# Substitutions in a nanobody against a Gordonia tail assembly chaperone

Target, the Gordonia tail assembly chaperone (possibly one domain of it): MAKHIITPADSPDVQVEFEIPRAGKAPLEFTVPRIDYSADFEKRLADWAGERMKVTQDGDGADVVPDPISDREAIIAQLRIAGNLKAATVKQIETLTNGELNQIYGIWTEQSKVTVGESEASDS

Starting binder, a 116-residue nanobody: EVKLVESGGGLVQPGGSLRLSCAASGSISSMKRMGWYRQTPGKQRDLVADISTAGFAFYGDSVKGRFTISRDNTKNTVYLQMNSLKPEDTAVYYCYGYDDDDDYYWGQGTQVTVSS

Computed backbone of the complex, before any changes:
């Protein structure tokens, strides 16, 4: 019986790398693990969302409901949390257009679905 | 006028399940987000879950892994599947909608009681 070898979470094979060229500037570069290889991702995201959406009260005891999380903010939060990205990197990501962010998110989520060990997934 | 109608609340034993529904009707803009908050007496409303038209869903701390939100954009309806219910889930559950004009709409609330 052959042992099955499992790809560990620190393997480069489960990291998704991004480069966004910028005219007249160094490119923005960062790395985010596949979703299913990001430790406690769902818990950390839920903890963040619960705090972000916490209802507070004003001086008269009336509820103050925060603005909901936009899709843009949702994408940035997921990348930040999954990648444990530094604040400086997050600030640069916050300068991207919605088109650029949607491309990044689409690639990240699609790469997160690819079965580990396929030659296409191994080369990314 | 926009109306949000909740259904599916009730009394259930600990460990049980309930499914809430909320339908938006009337003269509405598209709802960017729909979801639920809940409130126990003497406490603030807490986020339970919400979901965008694109399917971005967020859950509050206390419901992680137990509740699932989903949405039917063609019916302007949002659903909350609540599993593994606990006494601390006892609350009034308020449906909300947030439209393209940044206006909130609230349902009248539905009681969920988890007790043996």
């Amino acid at each position: 019986m052959a042992k099955h070898i499992i790809t560990p979470a620190d393997s480069p094979d489960v990291q998704v790398e991004f480069e966004i060229p910028r005219a007249g500037k160094a490119p923005l570069e960062f790395t985010v693990p596949r979703i299913d290889y990001s430790a406690d991702f769902e818990k950390r995201l839920a903890d963040w969302a619960g705090e972000r959406m916490k209802v507070t009260q004003d001086g008269d005891g009336a509820d103050v409901v925060p603005d909901p999380i936009s899709d843009r903010e949702a994408i940035i939060a997921q990348l930040r949390i999954a990648g444990n990205l530094k604040a400086a990197t997050v600030k640069q990501i916050e300068t991207l257009t919605n088109g650029e962010l949607n491309q990044i998110y689409g690639i990240w989520t699609e790469q997160s679905k690819v079965t580990v060990g396929e030659s296409e997934a191994s080369d990314s | 006028e926009v109306k949000l109608v909740e259904s599916g609340g009730g009394l259930v034993q600990p460990g049980g399940s309930l499914r809430l529904s909320c339908a938006a009707s009337g003269s509405i803009s598209s709802m960017k987000r729909m979801g639920w908050y809940r409130q126990t007496p003497g406490k603030q409303r807490d986020l339970v879950a919400d979901i965008s038209t694109a399917g971005f869903a967020f859950y509050g701390d206390s419901v992680k892994g137990r509740f699932t939100i989903s949405r039917d954009n063609t019916k302007n309806t949002v659903y909350l599947q609540m599993n593994s219910l606990k006494p601390e889930d006892t609350a009034v559950y308020y449906c909300y909608g947030y439209d393209d004009d940044d206006d909130y709409y609230w349902g009248q609330g539905t009681q969920v009681t988890v007790s043996s």

The site on the target combines helical residues, including Leu45, Ala49, Met53, Asp71, Ala74, Ile75 and Tyr105, with a loop stretch from Val65 to Ser70. The nanobody's CDR1 and CDR2 meet the region around Asp71, its CDR3 lies against the loop, and its framework reaches Met53 and Val55. Numbering is sequential along each chain and follows no antibody scheme.

All structures and binding outcomes here are computed by a model, not measured.

## F56I

What happens when binder Phe56, in CDR2, becomes isoleucine?

Prediction: The mutant is superior to the starting design by the score and becomes the running best. Phe56 lies against target Asp71, Ala74, Ile75 and Tyr105, and isoleucine keeps all but Ala74. A compact hydrophobic side chain may fit this helical surface more comfortably than a ring.

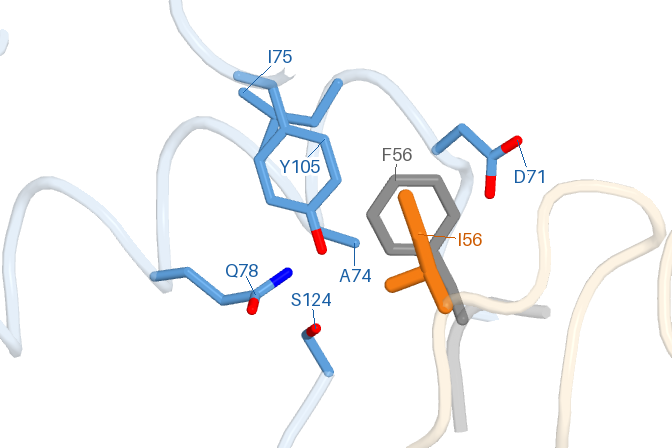
F56I near target Asp71, Ala74, Ile75 and Tyr105, with the old side chain gray, the new one orange and target residues blue. Each close-up shows one of several predicted models, with close polar atoms joined by dashes; the text goes by what most predictions agree on, which may be fewer bonds.

## I56L

How does leucine compare at the same position?

Prediction: By the score, I56L is far inferior to the running best. Leucine still touches target Asp71 and Tyr105 but trades Ile75 for Ala74, and binder Gln44 loses target Thr56. The two side chains are isomers, so branching and contact with Ile75 probably matter more than hydrophobicity alone.

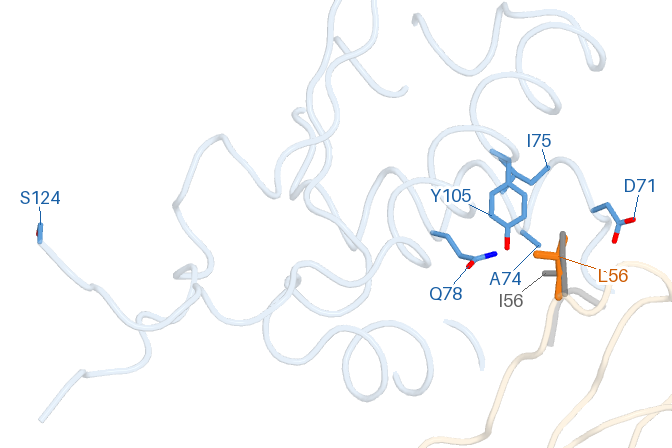
I56L near target Asp71, Ala74, Ile75 and Tyr105.

## A54N/D102N

What do asparagines at binder positions 54 in CDR2 and 102 in CDR3 do?

Prediction: This mutant is superior by the score, and both substitutions enter the running best. Ala54 only grazes target Asp71, whereas Asn54 hydrogen-bonds to it. Position 102 has no lasting target contact before or after, and binder Gln44 loses target Thr56. The new bond is a plausible cause, but removing a negative charge could also help, and the pair does not separate them.

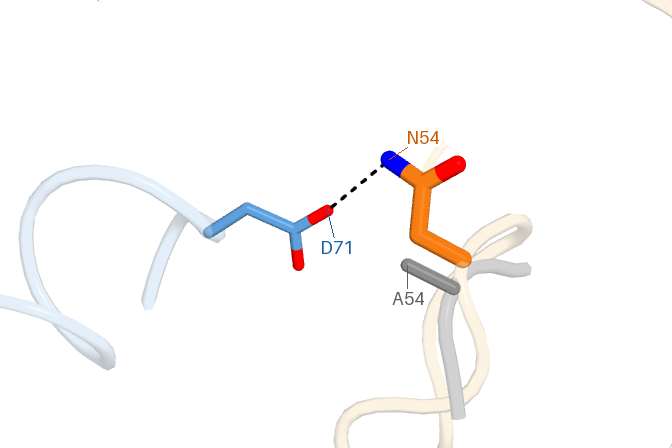
A54N beside target Asp71.

## D101E

Does lengthening binder Asp101, in CDR3, matter?

Prediction: D101E is level with the running best by the score and is not kept. Neither residue makes steady contact with the target, and the charge is unchanged.

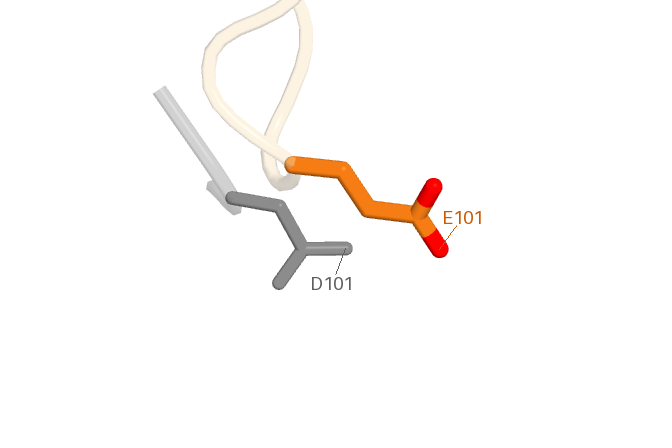
D101E, with no target residue close enough to be drawn.

## R33W/Y98W

How do tryptophans fare at binder positions 33 in CDR1 and 98 in CDR3?

Prediction: The pair is far inferior by the score. In the running best, Arg33 forms a salt bridge with target Asp71 and a hydrogen bond to the Ile69 backbone, while both it and Tyr98 touch Pro68. The mutant cannot be placed reliably. Tryptophan cannot supply the salt bridge and the added bulk may crowd the loop, but either substitution could be responsible.

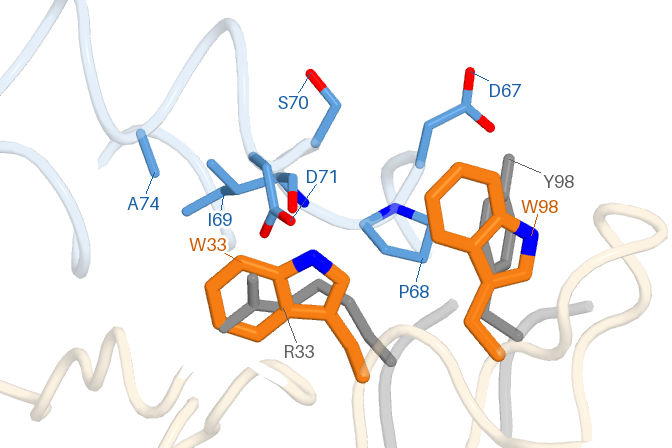
R33W/Y98W near target Pro68, Ile69 and Asp71.

## I56R

What if binder Ile56 becomes arginine?

Prediction: The score rates I56R far inferior, and the model finds no dependable binding arrangement. A positive charge might seem to suit target Asp71, but Ile56 also covers Ile75 and Tyr105. A long, charged side chain is probably a poor match for that largely nonpolar surface.

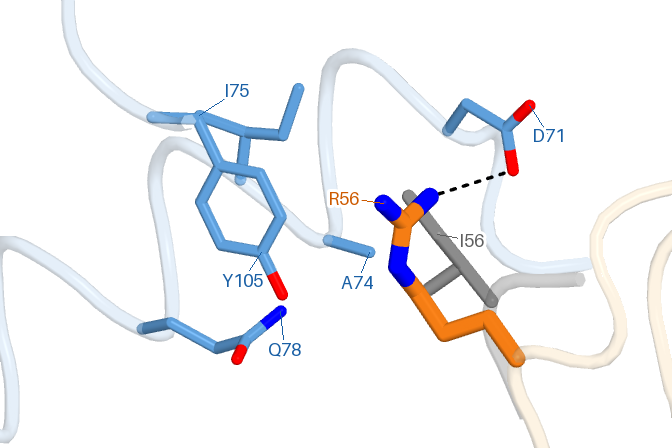
I56R near target Asp71, Ile75 and Tyr105.

## N54V/Y104M

What follows from valine at binder position 54 and methionine at 104, in CDR3?

Prediction: The mutant is inferior by the score. Valine cannot keep the hydrogen bond to target Asp71. Methionine retains target Val65 but loses Tyr104's contact with Pro68 and its bond to the Pro66 backbone. Binder Tyr98 takes over that bond, Leu47 gains target Ala49, and Arg33 loses target Pro68. Losses at either substituted position could explain the decline.

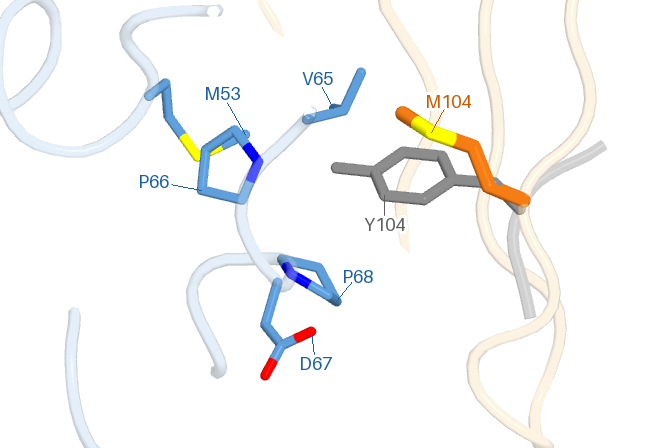
Y104M near target Val65, Pro66 and Pro68.

## Y98M

How does methionine do in place of binder Tyr98?

Prediction: Y98M is far inferior to the running best by the score. Methionine still touches target Pro68, while binder Arg33 moves its packing from target Pro68 to Ile69. Aromatic rings often sit well against proline, but these small contact changes do not explain so large a drop.

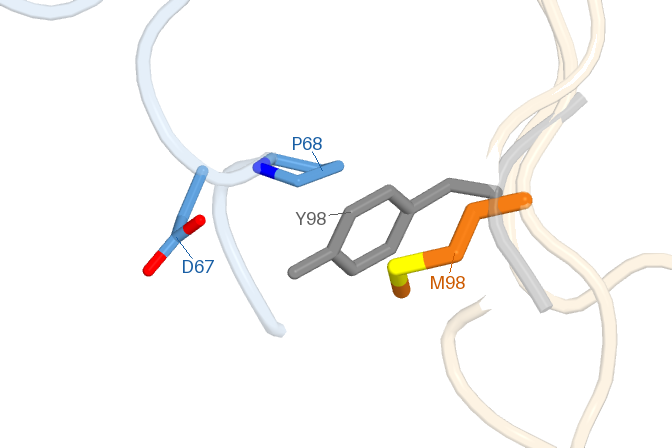
Y98M near target Asp67 and Pro68.

## F58K

What happens when binder Phe58, in CDR2, becomes lysine?

Prediction: By the score this mutant is far inferior, and its position on the target is uncertain. Phe58 nestles among target Leu45, Trp48, Ala49, Ile69 and Ala74. Lysine would bring a charge into this hydrophobic pocket with no acidic partner, which is likely costly.

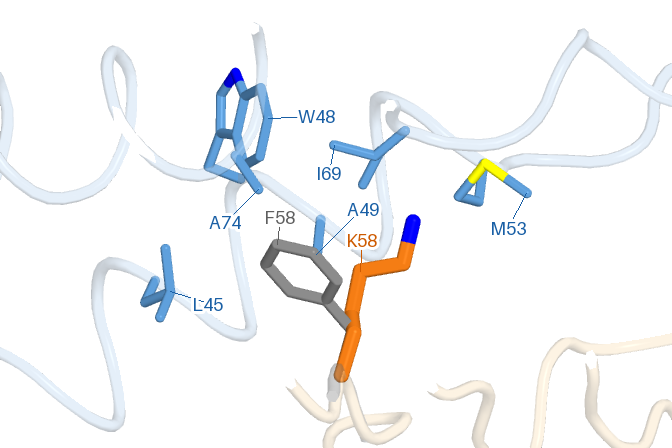
F58K laid onto the earlier design's pose, near target Leu45, Trp48, Ala49, Ile69 and Ala74.

## F58W/Y98H

What about exchanging the rings at binder positions 58 and 98?

Prediction: F58W/Y98H is far inferior by the score and yields no trustworthy complex. Tryptophan may be too large for the pocket Phe58 fills, and histidine offers target Pro68 a smaller, more polar ring than tyrosine. Their effects cannot be told apart.

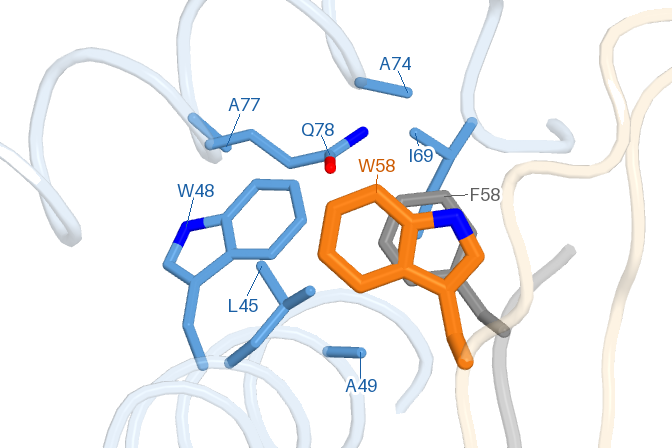
F58W near target Leu45, Trp48, Ala49, Ile69 and Ala74.

## S52R/Y104F

How does arginine at binder position 52, in CDR2, combine with phenylalanine at 104?

Prediction: The combination is inferior by the score. Ser52 hydrogen-bonds to target Asp71; arginine instead forms a salt bridge with it, bonds to the Ile69 backbone and reaches Ala74. However, binder Asn54 and Ile56 lose Asp71, suggesting that arginine displaces its neighbors.

Phe104, lacking the hydroxyl, keeps target Val65 but loses Pro68 and the Pro66 backbone bond, which passes to binder Tyr98. Binder Leu47 and Tyr96 gain target Ala49 and Met53, respectively. Either substitution could outweigh these gains.

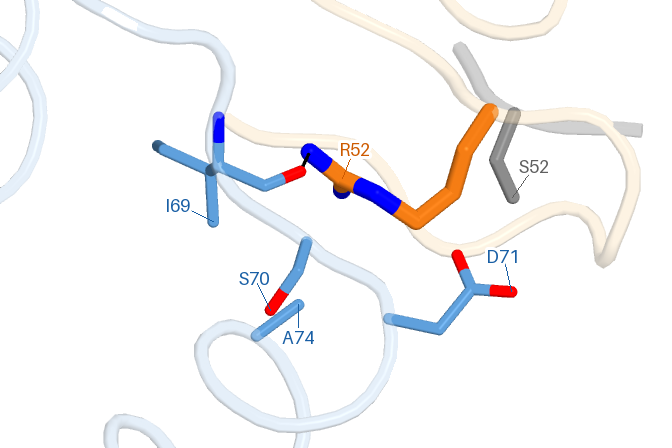
S52R near target Ile69, Asp71 and Ala74.

## F58L

What does leucine do in place of binder Phe58?

Prediction: F58L is superior by the score and becomes the running best. Leucine keeps target Leu45, Ile69 and Ala74 while giving up Trp48 and Ala49. Binder Leu47 picks up Ala49, and Arg33 loses target Pro68. A smaller nonpolar side chain may let the surfaces settle together more easily.

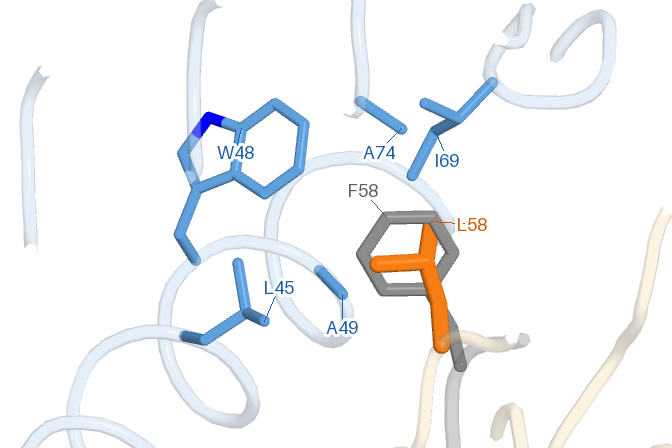
F58L among target Leu45, Trp48, Ala49, Ile69 and Ala74.

## Y59W/Y98L

What comes of tryptophan at binder position 59, in CDR2, with leucine at 98?

Prediction: The mutant is about equal by the score, so the running best stands. Tyr59 only brushes target Ala46 and Ala49, whereas tryptophan lies against Glu42, Leu45 and Ala46 and bonds to the Glu42 backbone. Leu98, like Tyr98, touches target Pro68.

The nanobody also shifts. Its Ala57 backbone gains a bond to target Gln78, but Arg33 trades its target Ile69 backbone bond for packing, Leu58 swaps target Ile69 for Trp48, and Tyr104 loses target Pro68. Gains and losses may cancel.

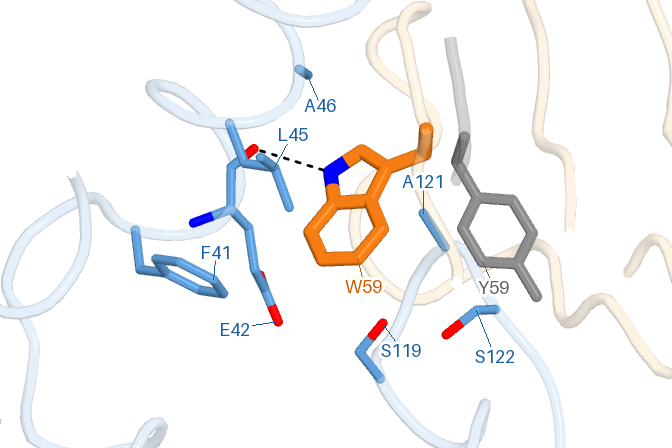
Y59W near target Glu42, Leu45 and Ala46.

## N54D

How does aspartate compare with binder Asn54?

Prediction: N54D is inferior by the score. The hydrogen bond to target Asp71 gives way to a close approach between negative charges, and binder Asp61 comes against target Asp47. Since the size hardly changes, repulsion and the lost hydrogen-bond donor are the likely causes.

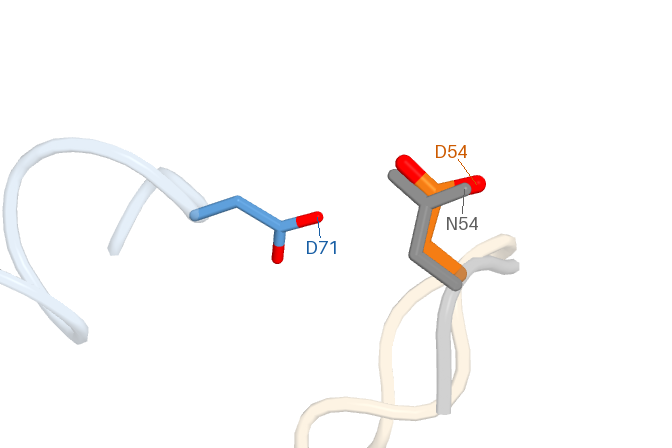
N54D beside target Asp71.

## M31F/N54S

What happens with phenylalanine at binder position 31, in CDR1, and serine at 54?

Prediction: The score barely distinguishes this mutant from the running best, and it is not adopted. Neither residue at 31 holds a target contact. Serine preserves the hydrogen bond to target Asp71, and binder Tyr98 gains one to target Asp67. This suggests that another small, neutral donor can serve at 54.

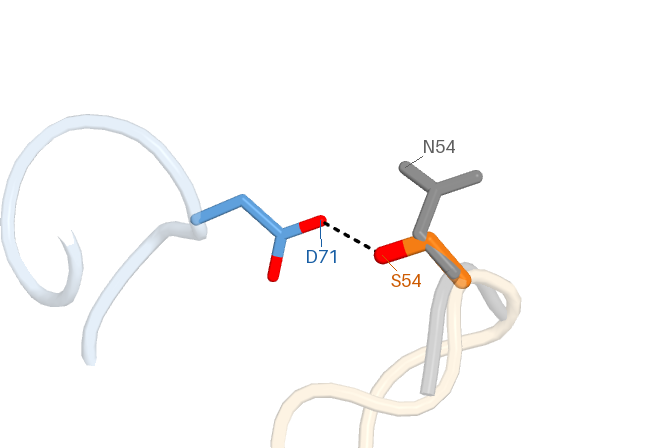
N54S beside target Asp71.

## D50E/L58Y

How do glutamate at binder position 50 and tyrosine at 58, both in CDR2, fare?

Prediction: This pair is far inferior by the score, with no reliable placement on the target. In the running best, Asp50 skims target Pro68 and Leu58 sits against Leu45, Ile69 and Ala74. Glutamate may push its charge toward the loop, or tyrosine may bury a hydroxyl in the pocket; neither is tested alone.

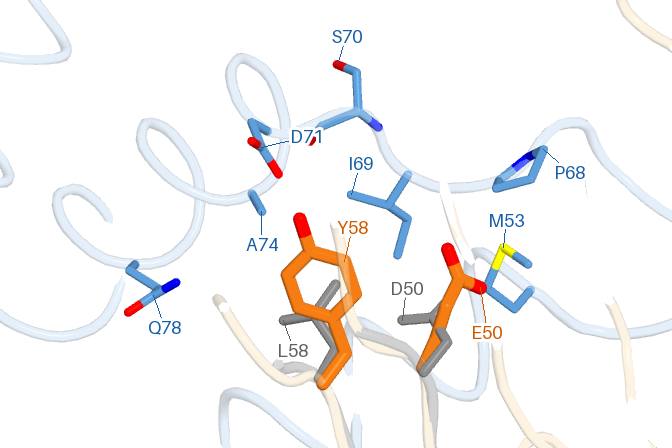
D50E/L58Y laid onto the earlier design's pose, near target Pro68, Ile69 and Ala74.

## The final design

The best design overall carries A54N/F56I/F58L/D102N. It is far superior to the start by the score, and its interface is predicted with confidence.

Final sequence: EVKLVESGGGLVQPGGSLRLSCAASGSISSMKRMGWYRQTPGKQRDLVADISTNGIALYGDSVKGRFTISRDNTKNTVYLQMNSLKPEDTAVYYCYGYDDDNDYYWGQGTQVTVSS

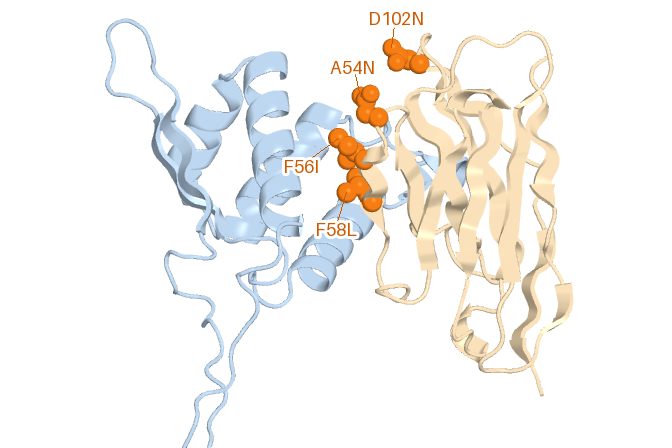
The whole final complex, with the target pale blue, the binder pale orange and side chains that differ from the start as orange spheres.

## What this target wants from a binder

Around target Asp71, the predictions favor a salt bridge from binder Arg33 and small, neutral hydrogen-bond donors: serine at 52, and asparagine or perhaps serine at 54. They disfavor an acid at 54.

On the neighboring hydrophobic surfaces, they favor compact nonpolar side chains of particular shapes: binder Ile56 against target Ile75 and Tyr105, and binder Leu58 among target Leu45, Ile69 and Ala74. Avoid leucine or arginine at 56 and lysine at 58. Tryptophan and tyrosine at 58 are also doubtful, though seen only in pairs.

Along target Val65 to Pro68, the predictions favor keeping binder Tyr98 and Tyr104. Methionine at 98 fares poorly, leucine there holds level in a paired mutant, and the evidence at 104 comes only from pairs. Binder framework residues Tyr37, Leu47 and Trp106 complete the modelled interface at target Ala49, Met53, Val55 and Val65, though none is varied here.